The target is D-lactate dehydrogenase from Chryseobacterium.

Target sequence: MKVIIYNINQEDKKLLALANRKKHKITIITSPLDETTVYFADSKDVVILTDHISPEIIELLSSLNIKYLLFDSDELSPAETSLIKNKGFTFIQIKNSDQKPKAFQIIDILDEWEKSDKDHSERK

Starting nanobody, numbered sequentially along the chain: QVQLVESGGGLVQVGGSLRLSCVVSGSVGKMLLMGWYRQAPGKRREMVADIYISGYTKYAGSVKGRFTISRDNAKKTSYLQMNNVKPEDTGVYYCRLISRGNYWGQGTQVTVSS

Predicted starting complex, target first:
């Protein structure tokens, strides 16, 4: 899948690259996601967010045909969750875990979403 | 080459109205956000209004209820309707576009006189 991630540090970048041996196309933007950087997500399948997302940015992302959102951030409010669902995104929020680093959790989710997309395409 | 050209600036009396236009030329892709900023002498440039491709709008508190931003995607144009203008609205107004890049116009002067 085509994946973009915003605001990632160099250490997490290295770990994610090591975990991504299954060849997802990961684009890395070291800047935060805002009005000036959102256009890099155009034509991506997945956006990975490590920061708070505003309703304004959700509106912009909804216009870019993005299917999946992955949150590695503070807990989303019920209002934020409802807005994301109403815009038609499939999304998951990563929980902190002592048993598995976030980079590997991210890759597992990406692998599962890619499998789900292939299964739907093959059933046609 | 992408160009943003503002028009409609000039002199307006306090309490009057003025309409600014910004025409986008060149290949820009999706026009995700069109906006208006302003700069008064000796002050930094500040946001006035934004309009998103979805139609969502955002305004600075100082202009809310007096200014209206709109866009015509077919004409690649944004509009700022300025009603009930105040002396504090005096400045250079800049058009902004977020698309394949972050673009600015050259600005148009608005002067509010008593």
């Amino acid at each position: 899948m085509k994946v973009i991630i915003y605001n990632i540090n160099q250490e997490d970048k290295k770990l994610l690259a090591l975990a991504n041996r299954k060849k997802h196309k990961i684009t890395i933007i070291t800047s935060p996601l805002d009005e000036t950087t959102v256009y890099f997500a155009d034509s991506k399948d997945v956006v990975i967010l490590t920061d708070h997302i505003s309703p304004e940015i959700i509106e912009l992302l909804s216009s870019l045909n993005i299917k999946y959102l992955l949150f590695d951030s503070d807990e989303l409010s019920p209002a934020e969750t409802s807005l994301i669902k109403n815009k038609g995104f499939t999304f998951i929020q990563i929980k902190n875990s002592d048993q598995k680093p976030k980079a590997f959790q991210i890759i597992d989710i990406l692998d599962e979403w890619e499998k789900s997309d292939k299964d739907h395409s093959e059933r046609k | 080459q992408v160009q943003l050209v503002e028009s409609g600036g000039g002199l307006v009396q306090v309490g009057g109205s003025l309409r600014l236009s910004c025409v986008v030329s060149g290949s820009v892709g999706k026009m995700l956000l069109m906006g208006w900023y302003r700069q008064a002498p000796g002050k930094r440039r500040e946001m006035v209004a934004d309009i998103y491709i979805s139609g969502y709008t955002k305004y600075a508190g100082s202009v809310k209820g007096r200014f209206t931003i709109s866009r015509d995607n077919a004409k690649k144009t944004s509009y700022l309707q300025m009603n009930n203008v105040k002396p504090e609205d005096t400045g250079v107004y800049y058009c902004r576009l977020i698309s394949r890049g972050n673009y600015w116009g050259q600005g148009t002067q608005v002067t509010v006189s008593s």

All structures and binding effects here were computed rather than measured, and may be mistaken.

The first variant put tryptophan in place of Tyr56 in the nanobody's CDR2 and histidine in place of Asn102 in CDR3. It outperformed the starting design in silico. Tyr56 had made no steady contact, whereas the larger ring lay against the target's Pro55, Glu56 and Glu59. His102 rested on target Thr36, as asparagine had. The added contact may explain the gain, though neither mutation was tested alone. Both were carried forward into the running best.

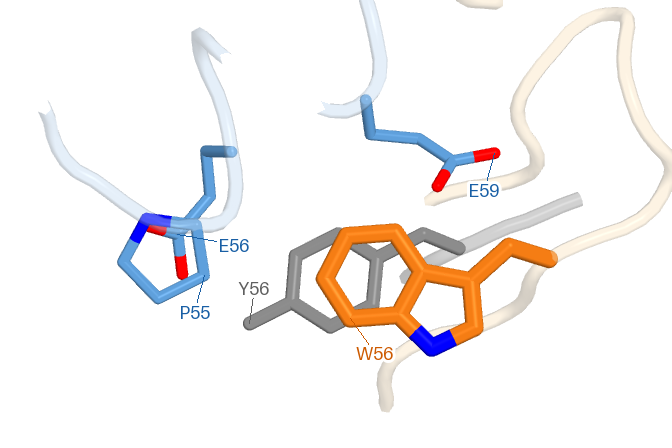
Tryptophan in place of Tyr56 beside target Pro55, Glu56 and Glu59, with the old side chain gray, the new one orange and target residues blue. Each close-up shows one of several predicted models, with close polar atoms joined by dashes; only those that persist from model to model count as bonds in the text.

With arginine in place of Lys30 in CDR1 and tryptophan in place of Tyr52 in CDR2, predicted binding was much weaker. No reliable pose emerged. Lys30 had formed a salt bridge with target Asp42 and a hydrogen bond to the backbone of Ser63, while Tyr52 had lain against target Glu56, Glu59 and Leu60. Both replacements are bulkier and may not have fitted.

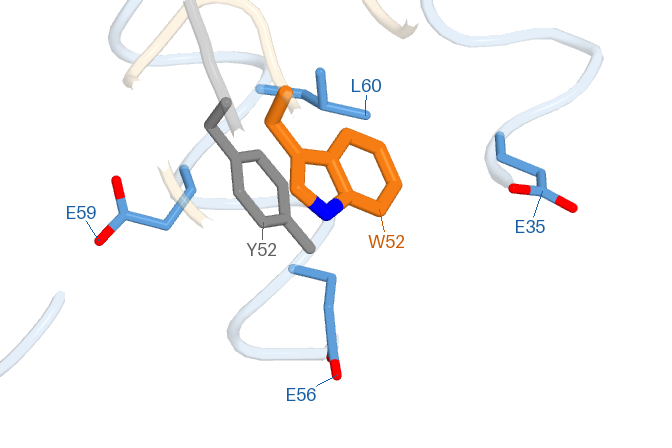
Tryptophan in place of Tyr52, with target Glu35, Glu56, Glu59 and Leu60.

Lysine in place of Tyr52, together with methionine in place of Ser99 in CDR3, underperformed badly in silico. The nanobody could not be placed with confidence. Lysine might seem suited to the target's glutamates, but it lacks the flat ring that had also covered Leu60. Ser99 had only grazed target Tyr39, and methionine's share of the loss was unclear.

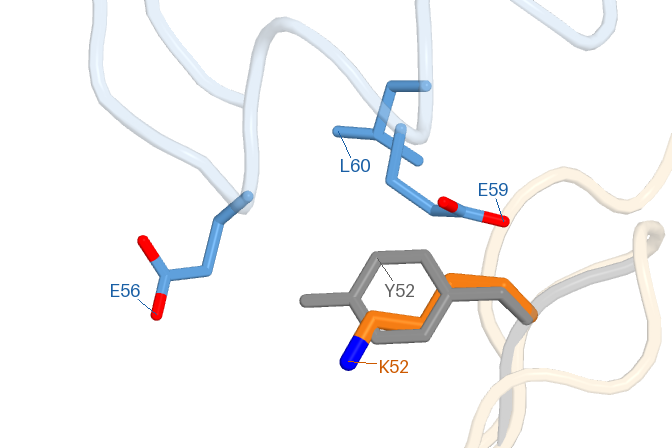
Lysine in place of Tyr52, overlaid on the earlier pose, with target Glu56, Glu59 and Leu60.

Tyrosine in place of Leu32 in CDR1 and serine in place of Arg100 in CDR3 made predicted binding far weaker. The pose became uncertain. Leu32 had made a hydrophobic contact with target Leu64, and Arg100 had leaned on target Tyr39. A rigid ring could have crowded the first site, and serine may have been too short for the second.

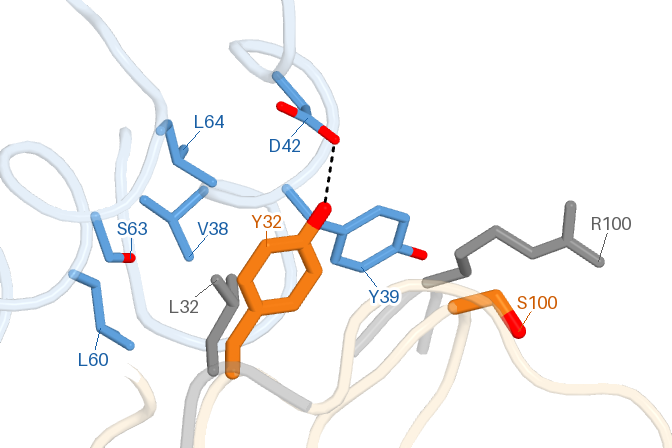
Tyrosine in place of Leu32 and serine in place of Arg100, near target Tyr39, Asp42 and Leu64.

A variant with leucine in place of Tyr52 and serine in place of Arg96 in CDR3 fell far short of the running best in silico. It had no dependable pose. It gave up both the aromatic ring and Arg96's salt bridge to target Glu35, either of which could have mattered.

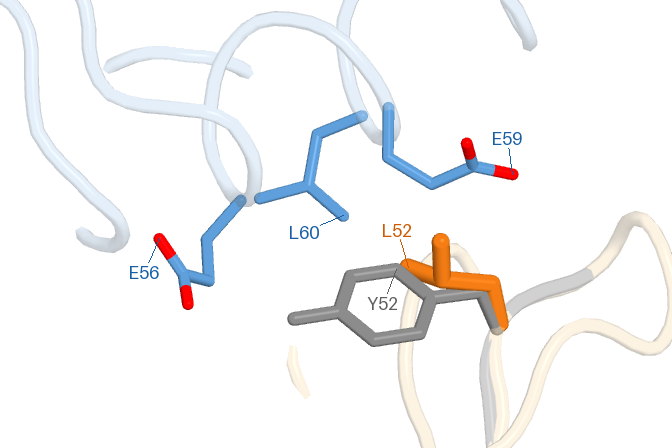
Leucine in place of Tyr52, overlaid on the earlier pose, with target Glu56, Glu59 and Leu60.

Proline in place of Ile53 in CDR2 and asparagine in place of Arg100 left predicted binding about the same. Proline sat against target Ser63, which isoleucine had only brushed, while asparagine kept little of arginine's contact with target Tyr39. A small gain may have offset a small loss, or neither mattered much. The running best was retained.

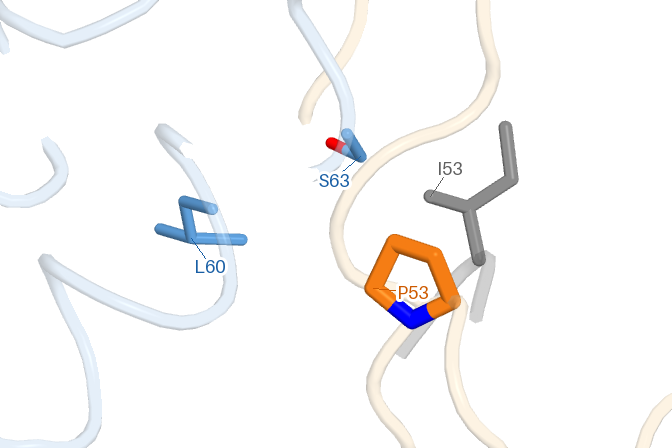
Proline in place of Ile53, with target Leu60 and Ser63.

Predicted binding dropped sharply with leucine in place of Ser99 and threonine in place of Arg100. No convincing pose was found. Both original residues had faced target Tyr39, serine only marginally. Since one variant had tolerated losing Arg100, the bulk of leucine or the branching of threonine seemed the likelier problem.

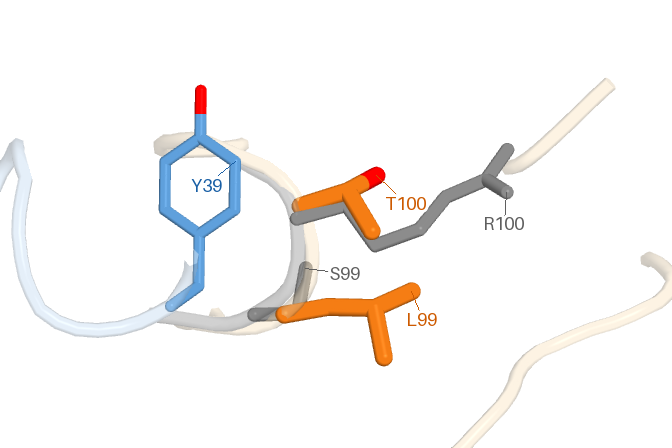
Leucine in place of Ser99 and threonine in place of Arg100, with target Tyr39.

Threonine in place of Ser54 in CDR2, paired with glutamate in place of Ile98 in CDR3, underperformed by a wide margin in silico. The model gave no trustworthy pose. Ser54 had hydrogen-bonded to target Glu59, and Ile98 had rested against target Glu35. Threonine retains a hydroxyl, whereas glutamate brought negative charge to an acidic neighbor, so repulsion was plausible but unproven.

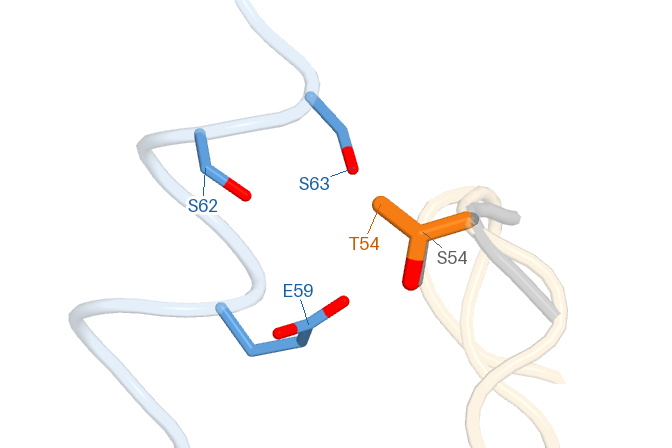
Threonine in place of Ser54, overlaid on the earlier pose, with target Glu59, Ser62 and Ser63.

Leucine in place of Tyr52, this time alone, gave weaker predicted binding. Leucine still touched target Glu56 and Leu60 but no longer reached Glu59. The nanobody also lost the salt bridge from Lys58 to target Glu56 and the contact of Arg100 with target Tyr39, and its Asp50 came near the like-charged Glu56. Tyrosine thus appeared to support the surrounding interface. The greater loss when Ser96 accompanied this mutation suggested that Arg96 also contributed.

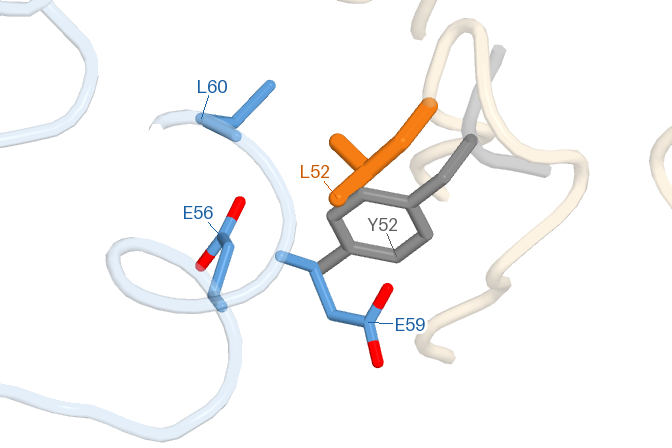
Leucine in place of Tyr52, with target Glu56, Glu59 and Leu60.

Threonine in place of the nanobody's Trp56 outperformed the running best in silico. The broad contact with target Pro55, Glu56 and Glu59 gave way to a hydrogen bond and packing with Glu59 alone. Elsewhere, Lys30 gained a backbone hydrogen bond to target Tyr39 and closer contact with Asp42, and Leu33 met target Glu56. Three links disappeared: Lys30 to target Ser63, Ser54 to target Glu59, and Lys58 to target Glu56. A compact hydroxyl side chain apparently suited the carboxylate better than a large ring did, and Thr56 was carried forward.

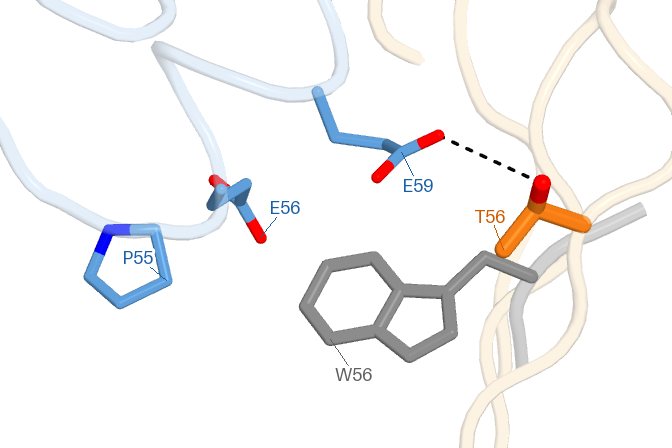
Threonine in place of Trp56, with target Pro55, Glu56 and Glu59.

With phenylalanine in place of Ser99 and arginine in place of His102, the design underperformed heavily in silico. His102 had by now settled against target Glu35, and arginine formed salt bridges with both Glu35 and Glu56, while phenylalanine scarcely met target Tyr39. However, Lys30 lost its backbone bond to Tyr39, and Thr56 its packing on target Glu59. The new charge pairs evidently did not compensate for whatever had been disturbed.

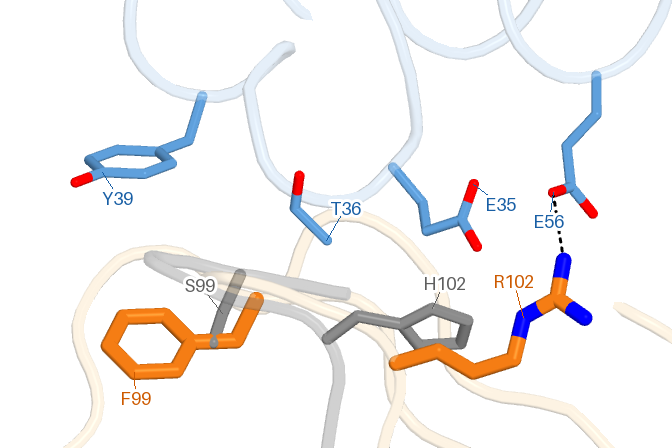
Arginine in place of His102 and phenylalanine in place of Ser99, with target Glu35, Thr36, Tyr39 and Glu56.

Arginine in place of Ile98 and lysine in place of Arg100 weakened predicted binding greatly. The binding position was left unresolved. Ile98 had been touching target Leu60 as well as Glu35, so a charged group may have been unwelcome beside that hydrophobic surface. Lysine kept Arg100's charge but lacked its flat guanidinium group, which can stack on rings such as target Tyr39.

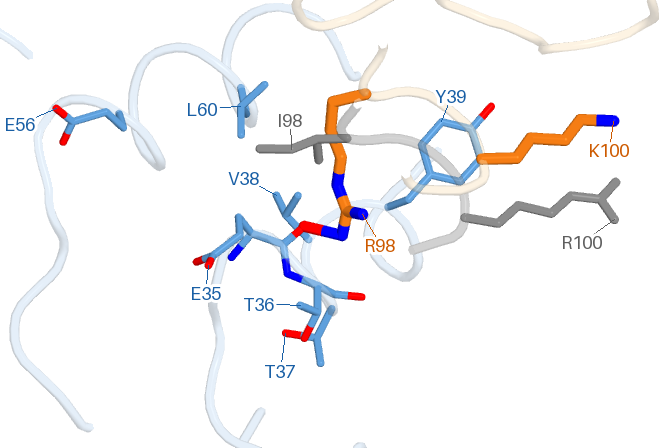
Arginine in place of Ile98 and lysine in place of Arg100, near target Glu35, Tyr39 and Leu60.

Predicted binding was also much weaker with valine in place of Leu33 in CDR1 and glycine in place of Ser54. Valine kept contact with target Leu60 but not Glu56, and the pose shifted. The backbones of Gly54 and Gly55 bonded to target Glu59, which Ser54 had only skimmed, and Lys30 regained target Ser63. But Lys30 lost its hold on target Tyr39 and Asp42, including the salt bridge, and Asp50 approached the like-charged target Glu35. Those costs probably outweighed the new hydrogen bonds.

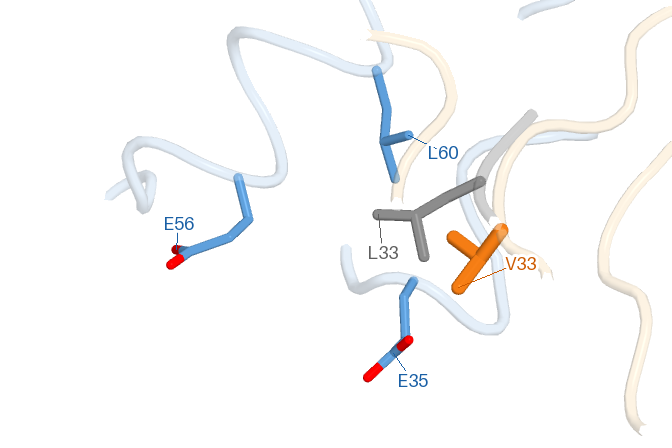
Valine in place of Leu33, with target Glu35, Glu56 and Leu60.

Methionine in place of Leu32 and tryptophan in place of Tyr52 underperformed severely in silico. No credible pose remained. Leu32 had spanned target Tyr39 and Leu64, and Tyr52 had covered target Glu59 and Leu60. Both variants containing Trp52 had now lost their pose, hinting that the ring was too large, although neither isolated it.

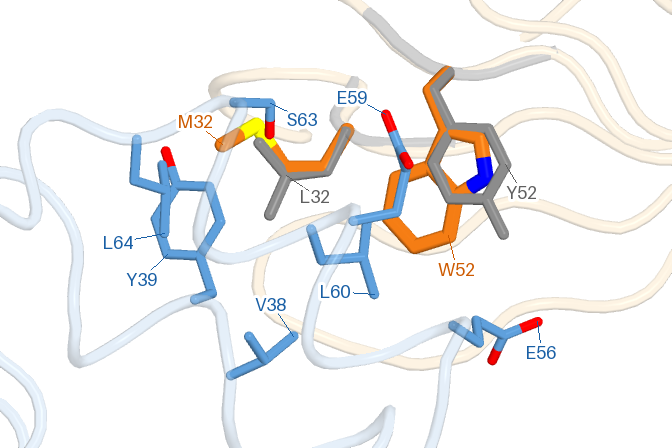
Tryptophan in place of Tyr52 and methionine in place of Leu32, overlaid on the earlier pose, near target Tyr39, Glu59, Leu60 and Leu64.

Leucine in place of Ile53 and glutamate in place of His102 produced stronger predicted binding. Leucine lay against target Ser63, as isoleucine had, while glutamate sat near target Glu35, a pairing that should repel. These local contacts did not explain the gain, but changes elsewhere might have. Lys30 packed against target Tyr39 and recovered its bond to Ser63, Ser54 again bonded to target Glu59, and Asp50 moved away from target Glu56. Leu33 and Arg96 lost their contacts with that same glutamate. Both mutations were kept, with neither individually credited.

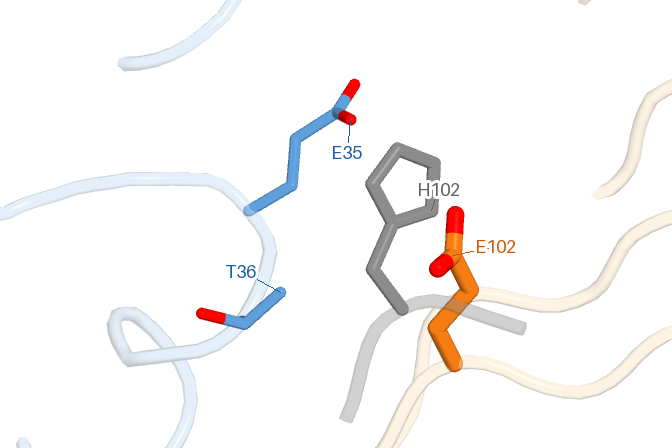
Glutamate in place of His102, with target Glu35 and Thr36.

Histidine in place of Lys58 in CDR2 and tyrosine in place of Ile98 left predicted binding far weaker. The model could not settle on a pose. Lys58 had re-formed its salt bridge with target Glu56, which a shorter, mostly neutral histidine would struggle to maintain. Ile98 had only lightly touched target Glu35, but tyrosine may have needed more room.

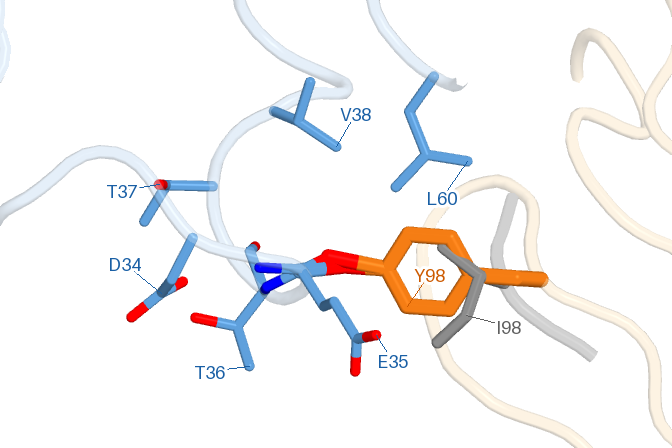
Tyrosine in place of Ile98, near target Glu35, Val38 and Leu60.

The overall best design carried leucine in place of Ile53, threonine in place of Tyr56 and glutamate in place of Asn102. It far outperformed the starting nanobody in silico, with a confidently predicted interface.

Final sequence: QVQLVESGGGLVQVGGSLRLSCVVSGSVGKMLLMGWYRQAPGKRREMVADIYLSGTTKYAGSVKGRFTISRDNAKKTSYLQMNNVKPEDTGVYYCRLISRGEYWGQGTQVTVSS

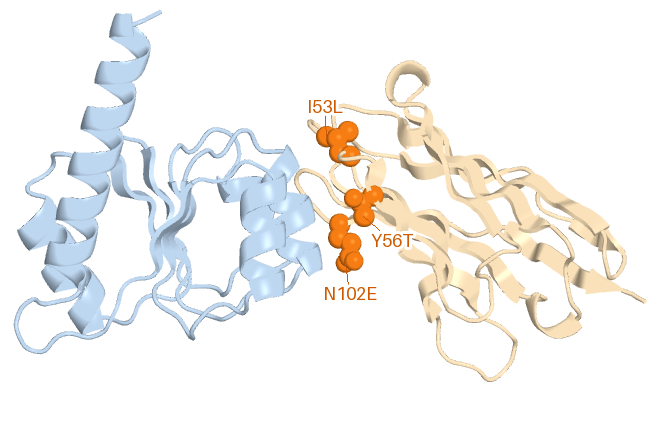
The final complex, with the target pale blue, the nanobody pale orange and side chains that differ from the start as orange spheres.

Against this acidic, largely helical surface, the predictions favored well-placed positive charges: Lys30 for target Asp42, Lys58 for target Glu56, and Arg96 for target Glu35. Lys30 also engaged target Tyr39 and Ser63. The hydrophobic patches appeared to want moderate bulk, with Leu32 against target Tyr39 and Leu64, and Tyr52 across target Leu60 and its neighboring glutamates. Small hydroxyl side chains at nanobody positions 54 and 56 suited target Glu59, while Leu53 lay against target Ser63 and Arg100 against target Tyr39.

The predictions argued against replacing Tyr52 and, less certainly because the mutations came in pairs, against changing Leu32 or Ile98 or enlarging Ser99. They also gave no support to adding positive charge simply because the target is acidic. The variant with Arg102 gained salt bridges yet underperformed, while the one with Glu102 outperformed despite a nearby like charge, suggesting that the fit of the whole interface mattered more than any single pairing.